Target, the addiction module toxin RelE from Lactobacillaceae: MQVEFYERGCKPFFKKHRRQQNDVEAMIRAAITREVATGMTKVKLATKKRVAGQSIYEFRLNLGKLGSARLAFTVDQDHATVYFISSHFQKATFSHEFGQVVTEIERR

Starting antibody Fv: VH: EVQLVQSGAEVKKPGASVKVSCKASGYSFTDAIYHWVRQAPGQGLEWIGGILPERGIKIYRRKFQGRVTMTADTSTSTVYMELSSLRSEDTAVYYCARWYGPAFDYWGQGTLVTVSS VL: DVQVTQSPSSLSASVGDRVTITCRSSQSFLAGILKLYLSWYLHKPGKAPQLLIYEGSNRASGVPDRFSGSGSGTDFTLTISSLQPEDFATYYCMQIGETYITFGQGTKVEIK

The two are predicted to dock like this:
């Protein structure tokens, strides 16, 4: 699975994990690849809004010793874009923070 | 009962294409992702790719990118795998397998594809 | 590149023997979670593969309790406590990782 990271939505999270960024990116790629390969049964819509005509899905990710995170992503064939990553893995907090990112994307 | 029934054996010449079907029954077709796995004579299991009919998502092992096409027909609950530009090393038994829950728990009976001149 | 290495590649055993097959993943960065994506399959010539163990240690429905899975990190084991005549087959571990689905090369269990 090819995975791209939207800089504005993802950079704050990667800043927190600078020393491990390559490993975290690999873990995120493996997790999205797993969801796609297993039927995306553990994802939910992150918002009712669409980005570039695509539904945005979210799920909670276990990063082992680095804790948990929640991310929002789209999938188009074998390509995924991660728009937002947060250490606030509770659904309500995540939805609020991501709503701000979606509004910013739409202005562009 | 959950069943995956595949099309019959095929004999092809090098350079041809083959299209194998896998008909699903006994459950909702669109609730699952369908994968294709093959075994050449004397070799192990090799994953080829998968299709999620509900979302139109297709994933292919890099080795097969450009030669494999997977499609689904929801009206007949059937998935298809087409492999083009066949060579002798593509001689194998081809399985469809359903991913449901945490593993491949349902497999088709297999389809022998023989590529010979 | 992702590698899933089984050991041994083949073995000879008698009915009643205890058999141990190992599976090692090259994806060390997944060591904390890899068990969740590791499964074991049995394959006999002319038949479809059969699920034995999922998520590293859970027996699939209808699988006899002589089959058990264990392991953690990147190292996993399938154990058959007392071989039966129907257990002579090839066994595969499988994992889901960065490059989607990868099977081990297989372990052929033959009658001695």
């Amino acid at each position: 699975m090819q995975v791209e990271f939207y800089e504005r939505g993802c950079k704050p999270f990667f800043k927190k994990h600078r020393r491990q960024q390559n490993d975290v990116e690999a873990m995120i790629r493996a997790a999205i690849t797993r969801e796609v390969a297993t039927g995306m049964t553990k994802v939910k819509l992150a918002t009712k809004k669409r980005v570039a005509g695509q539904s945005i899905y979210e799920f909670r990710l276990n990063l082992g010793k680095l804790g948990s995170a929640r991310l929002a992503f789209t999938v188009d064939q074998d390509h995924a874009t991660v728009y937002f990553i947060s250490s606030h893995f509770q659904k309500a907090t995540f939805s609020h923070e991501f709503g701000q990112v979606v509004t910013e994307i739409e202005r562009r | 009962e959950v069943q995956l029934v595949q099309s019959g054996a095929e004999v092809k010449k090098p350079g041809a294409s083959v299209k194998v079907s896998c008909k699903a029954s006994g459950y909702s077709f669109t609730d699952a992702i369908y994968h294709w796995v093959r075994q050449a004579p004397g070799q192990g299991l090799e994953w080829i790719g998968g299709i999620l009919p509900e979302r139109g998502i297709k994933i292919y092992r890099r080795k097969f990118q450009g030669r494999v096409t997977m499609t689904a027909d929801t009206s007949t609950s059937t998935v298809y795998m087409e492999l083009s530009s066949l060579r002798s090393e593509d001689t194998a038994v081809y399985y469809c397998a359903r991913w449901y829950g945490p593993a491949f728990d349902y497999w088709g009976q297999g389809t022998l594809v023989t590529v010979s001149s | 590149d992702v590698q899933v290495t089984q050991s041994p590649s083949s073995l000879s055993a008698s009915v009643g023997d205890r058999v141990t097959i190992t599976c090692r993943s090259s994806q060390s960065f997944l060591a904390g979670i890899l068990k969740l994506y590791l499964s074991w399959y049995l394959h006999k010539p002319g038949k479809a593969p059969q699920l034995l163990i999922y998520e590293g240690s859970n027996r699939a429905s209808g699988v006899p309790d002589r089959f058990s899975g264990s392991g953690s990190g990147t190292d996993f084991t399938l154990t058959i406590s007392s071989l039966q005549p129907e257990d002579f087959a090839t066994y595969y571990c499988m994992q889901i990782g960065e490059t989607y689905i990868t099977f081990g090369q297989g372990t052929k269990v033959e009658i001695k």

The site centres on a target helix that includes A26 to T38, followed by a loop carrying G39 and M40. The light chain lies along the helix, with light E98 forming a salt bridge to target R29, and light Y37 and I96 resting against target R34. The heavy chain covers the end of the helix and the loop, where heavy H35 hydrogen-bonds to the backbone of target A37.

All structures and binding outcomes here are computed predictions, with no experiments behind them. Numbering is sequential along each chain and follows no antibody scheme. Binder residues are marked heavy or light, and each step mutates the parent sequence, meaning the best design so far.

Taken alone, light G97L is predicted to bind less tightly than the parent sequence. This CDR-L3 glycine only grazes target A30 and T33, and the leucine variant cannot be placed reliably on the target. The loop may lack room for a side chain, or need a backbone shape that glycine adopts more easily.

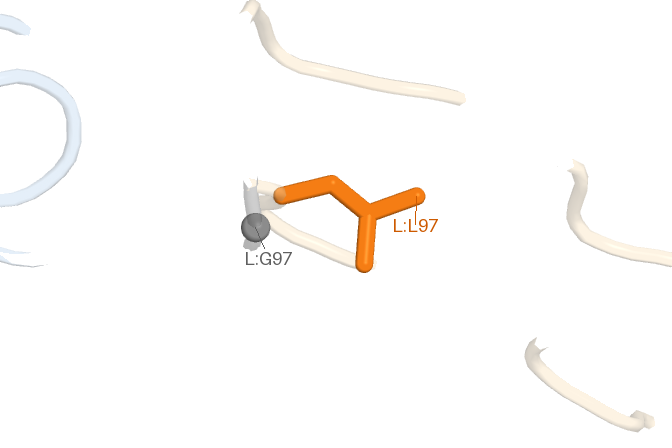
Light G97L, with no target residue near enough to draw; close-ups show the old side chain in gray, the new one in orange and target residues in blue. Only one of the repeated predictions is pictured each time, with dashes for its possible hydrogen bonds; some don't hold up in repeat predictions, and the text doesn't count them.

With light Y100P, the binder is expected to bind much less tightly. The tyrosine lies against target M1 and T33 and hydrogen-bonds to the M1 backbone, whereas the variant gives no trustworthy complex. Proline removes the ring and hydroxyl and also constrains the backbone, so it may distort CDR-L3.

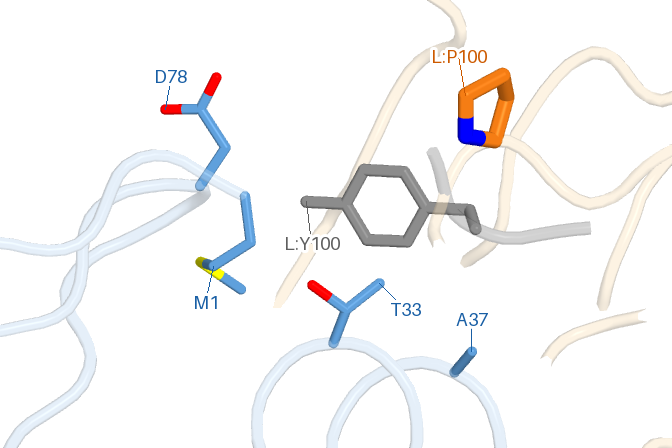
Light Y100P laid onto the parent's pose, beside target M1, T33, A37 and D78.

The pair heavy R55Y/light Y100P falls far short of the parent sequence in the predictions. Heavy R55, in CDR-H2, touches target M40 and hydrogen-bonds to target Y57. The variant's placement is uncertain, and since the proline is already damaging alone, this step says little about tyrosine at heavy 55.

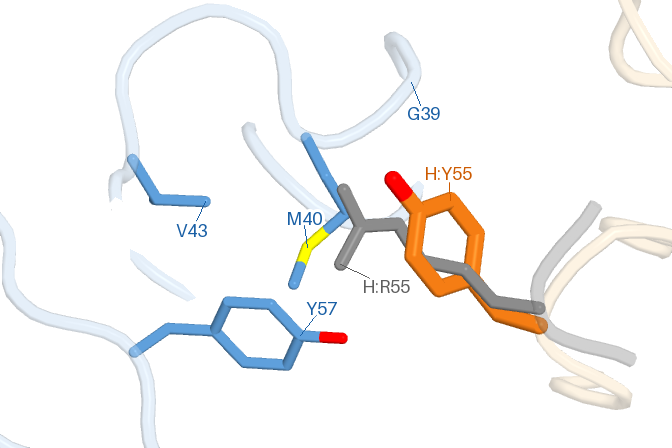
Heavy R55Y with target G39, M40, V43 and Y57.

In the heavy I33T variant, modelled binding is stronger than in the parent sequence. The CDR-H1 isoleucine rests on target A37, T38 and G39. Threonine keeps only the A37 contact but adds a hydrogen bond to that residue's backbone, while the light E98 backbone gains one to target T33. Helix ends often leave carbonyls without partners, which may be why a small hydroxyl suits this spot. The mutation is carried forward.

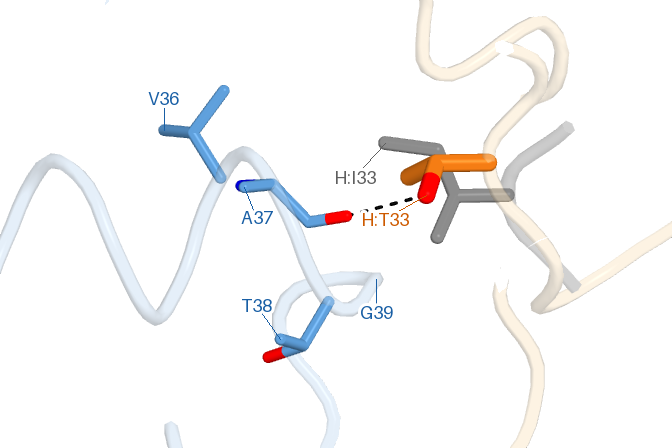
Heavy I33T with target V36, A37, T38 and G39.

Taken together, heavy L52T/light G97F are predicted to bind far less tightly than the parent sequence. Heavy L52 covers target G39 and M40, and light G97 sits close to the helix. No dependable pose emerges for the variant. Lost nonpolar cover and crowding in CDR-L3 are both plausible causes, and this step cannot separate them.

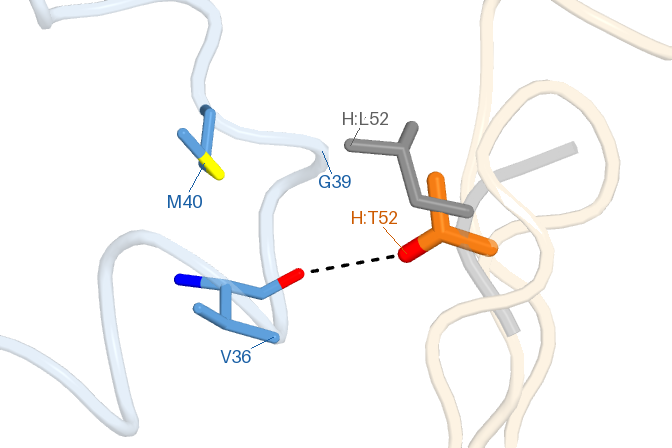
Heavy L52T with target V36, G39 and M40.

With heavy R55Y/light I96M, the expected hold on the target is much weaker. The mutations replace the arginine that reaches target M40 and Y57 and the isoleucine that leans on target R34. The complex is too uncertain to show new contacts, so neither mutation can be blamed individually.

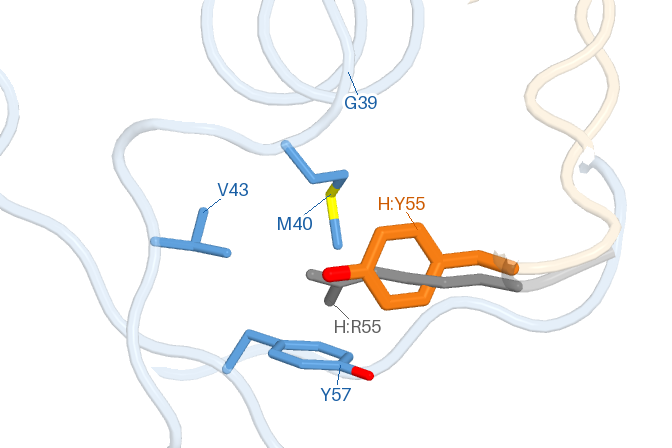
Heavy R55Y near target G39, M40, V43 and Y57.

Set against the parent sequence, heavy K58Y/light I33L is predicted to outperform it. Heavy K58 makes backbone-to-backbone hydrogen bonds with target Q77 and D78. Tyrosine retains the one to Q77, adds another hydrogen bond to Q77 and lies against both residues. Light 33 merely shifts from brushing target R34 to brushing target N62. The contacts point toward the tyrosine, although it is not tested alone. Both mutations are kept.

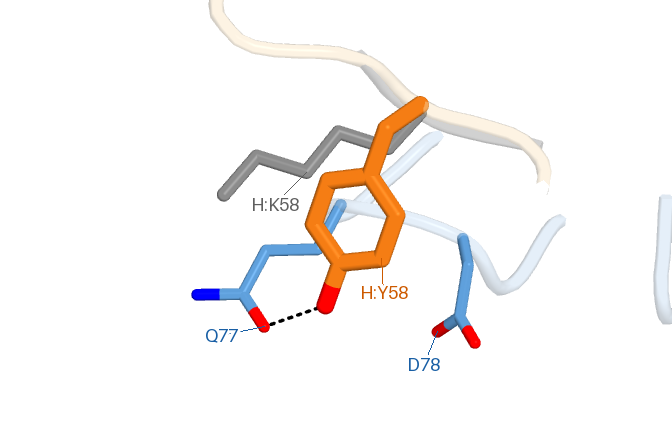
Heavy K58Y with target Q77 and D78.

In the light I96T variant, computed binding is far weaker than in the parent sequence. The isoleucine sits against target R34, and with threonine no convincing complex forms. Arginine has a long hydrocarbon stem, which a smaller, more polar neighbour probably covers poorly.

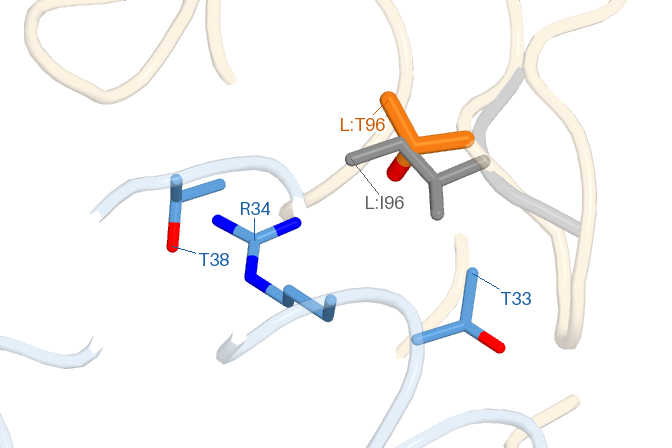
Light I96T laid onto the parent's pose, beside target T33, R34 and T38.

On its own, heavy I59V is predicted to bind less tightly than the parent sequence. Isoleucine spans target M1, V36 and A37, while valine reaches only V36. Both are branched and nonpolar, so the loss seems to be a matter of reach.

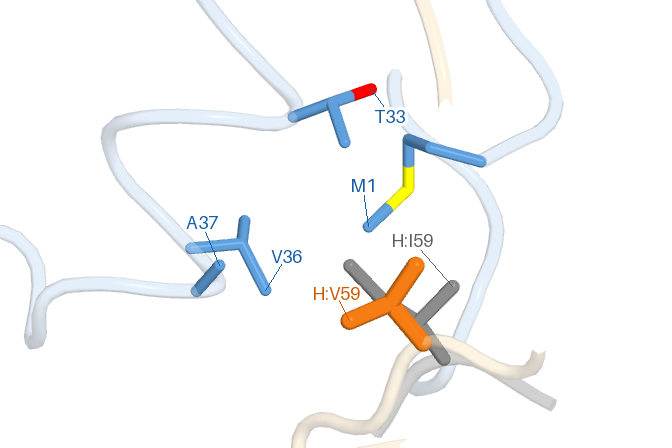
Heavy I59V with target M1, T33, V36 and A37.

With light T99L/I101Y, the binder is expected to bind much more weakly. Light T99 pairs its backbone with that of target M1, and light I101 just reaches target A37. The variant has no reliable placement. The larger side chains may reshape CDR-L3, but the contacts do not establish a cause.

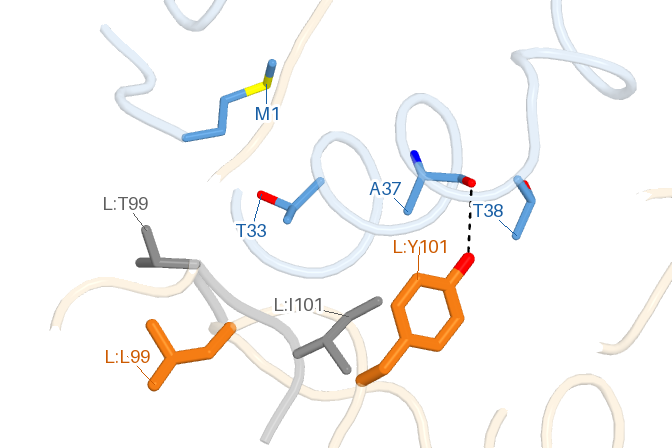
Light T99L/I101Y with target M1, T33, A37 and T38.

Heavy L52N underperforms the parent sequence by a wide predicted margin. Leucine fits against target G39 and M40, which the similarly sized but polar asparagine hardly meets. Heavy I57 picks up contact with target M40, but heavy T33 loses its packing against target A37, heavy R55 its hydrogen bond to target Y57, and heavy Y58 its backbone bond to target Q77. A nonpolar residue here appears to help seat both CDR-H1 and CDR-H2.

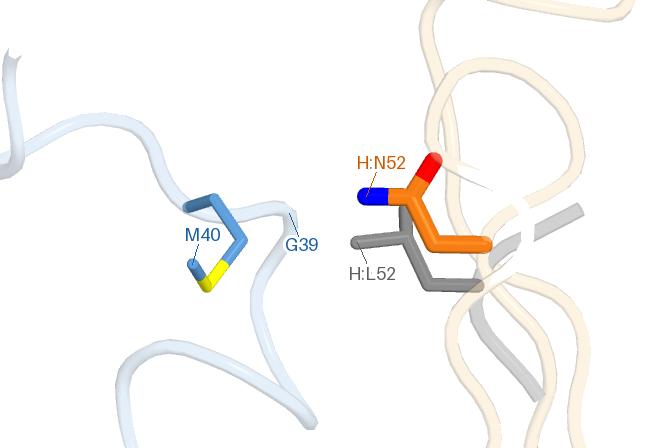
Heavy L52N with target G39 and M40.

In the heavy T33S/I57H variant, modelled binding is weaker than in the parent sequence. Serine preserves the hydrogen bond to the target A37 backbone but, lacking threonine's methyl group, no longer nestles against that residue. Histidine keeps the isoleucine's contact with target V75 and loses the one with V36. Either loss of nonpolar contact could account for the result.

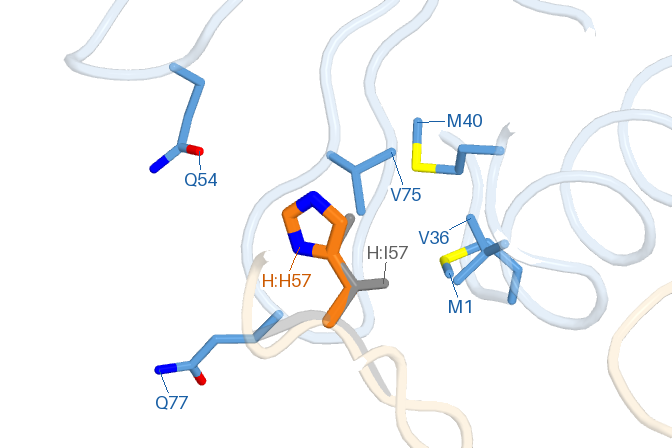
Heavy I57H with target residues including V36, M40 and V75.

Together, heavy T33Q/light G97Y are predicted to bind far less tightly than the parent sequence. A longer side chain replaces the threonine bonded to target A37, a ring replaces the glycine beside target A30 and T33, and the resulting pose is unresolved. Every bulky replacement of light G97 so far shares this uncertainty, though the glutamine may contribute too.

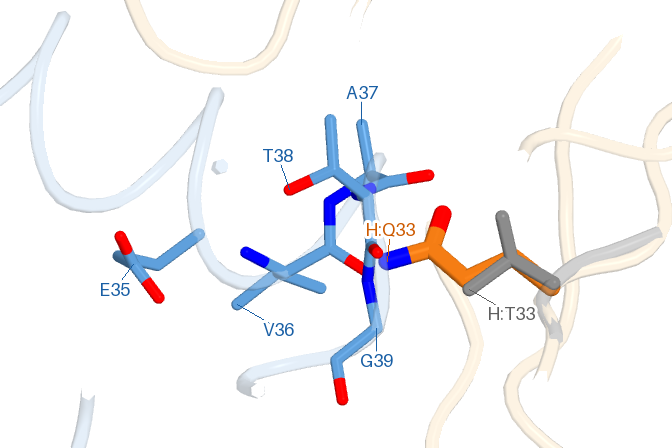
Heavy T33Q laid onto the parent's pose, beside target E35 through G39.

With heavy W99Y/light T99S, expected binding weakens. Tyrosine still meets target T38, as the CDR-H3 tryptophan does, but light 99 loses its backbone bond to target M1. Light Y100 takes up contact with M1, including a hydrogen bond, and light E98 now touches target A30. However, the backbone bonds from heavy Y58 to target Q77 and from light E98 to target T33 disappear. The exchange seems unfavorable overall, and either mutation could drive it.

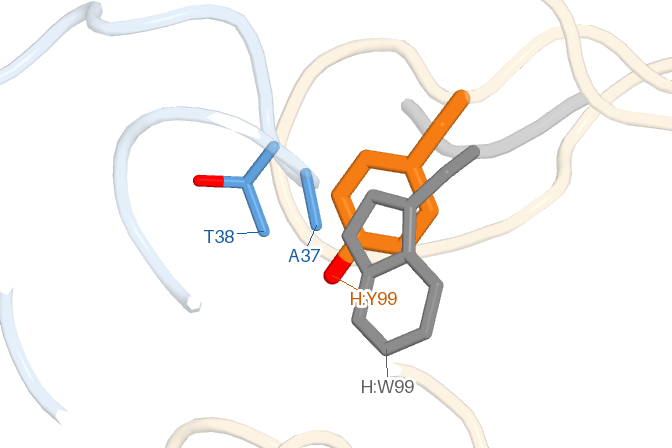
Heavy W99Y with target A37 and T38.

The pair heavy I57Y/light G32N outperforms the parent sequence in the predictions. Heavy I57 touches target V36 and V75. Tyrosine gives up V36, keeps V75 and extends to target M40 and Y57, hydrogen-bonding to the latter. Heavy T33 also gains contact with target T38, and heavy I59 with target T33. Light 32 goes from no lasting contact to skimming target G64. A hydroxyl-tipped ring plausibly suits the largely nonpolar patch around heavy 57, though its effect is not isolated. Both mutations join the parent sequence.

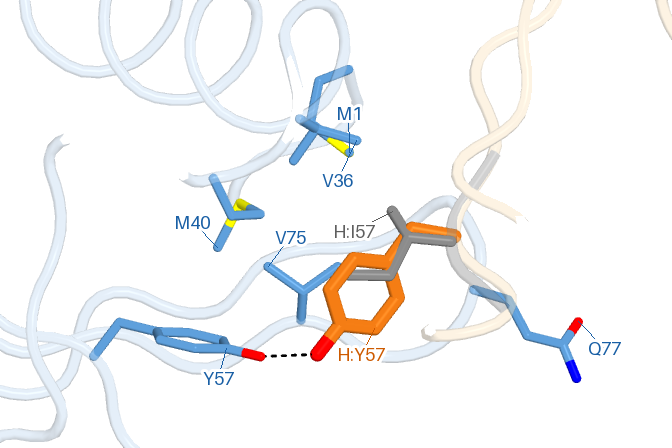
Heavy I57Y with target residues including V36, M40, Y57 and V75.

In the heavy T33V/Y57I variant, computed binding is weaker than in the parent sequence. Valine matches threonine's shape and still touches target A37 and T38, but cannot make its hydrogen bond. Isoleucine contacts target V36, M40 and V75, with neither contact nor bond to target Y57. Heavy R55 gains packing against target Y57, while heavy I59 loses target A37. With much of the packing preserved, the missing hydroxyls are a likely explanation, in unknown shares.

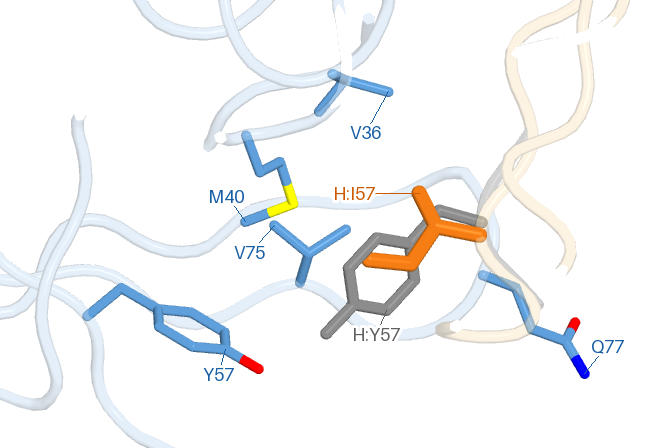
Heavy Y57I with target V36, M40, Y57, V75 and Q77.

The best design overall carries heavy I33T/I57Y/K58Y and light G32N/I33L. Its interface is confidently modelled, and it is predicted to be far better than the starting Fv.

Final sequence: VH: EVQLVQSGAEVKKPGASVKVSCKASGYSFTDATYHWVRQAPGQGLEWIGGILPERGYYIYRRKFQGRVTMTADTSTSTVYMELSSLRSEDTAVYYCARWYGPAFDYWGQGTLVTVSS VL: DVQVTQSPSSLSASVGDRVTITCRSSQSFLANLLKLYLSWYLHKPGKAPQLLIYEGSNRASGVPDRFSGSGSGTDFTLTISSLQPEDFATYYCMQIGETYITFGQGTKVEIK

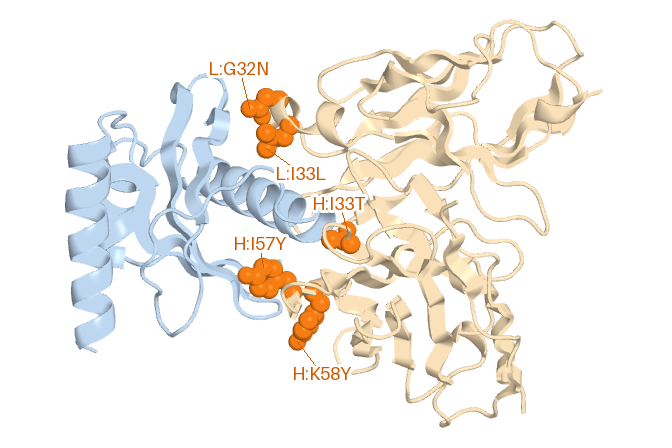
The whole final complex, with the target in pale blue, the binder in pale orange and side chains that differ from the start as orange spheres.

Against this target, the predictions favor hydrogen bonds added where nonpolar contact is also maintained. At the helix end, heavy T33 and H35 bond to the target A37 backbone, and heavy W99 covers target T38. Threonine, offering both a hydroxyl and a methyl at heavy 33, is the only gain shown by a single mutation. In CDR-H2, the favored residues are leucine at heavy 52 over target G39 and M40, and isoleucine at heavy 59 across target M1, T33, V36 and A37. Tyrosines at heavy 57 and 58, each introduced with a partner mutation, combine packing with hydrogen bonds to target Y57 and Q77 respectively. Heavy R55 also bonds to target Y57.

Along the helix, the favored light chain uses nonpolar F29 and L30, surrounds target R34 with light L33, Y37 and I96, and pairs acidic light E98 with target R29. The light T99 backbone holds target M1.

The predictions argue against bulk at light 97, proline at light 100, small polar replacements at heavy 52 or light 96, and a shorter side chain at heavy 59. CDR-L3 calls for particular caution, since every variant that alters it is predicted to bind more weakly.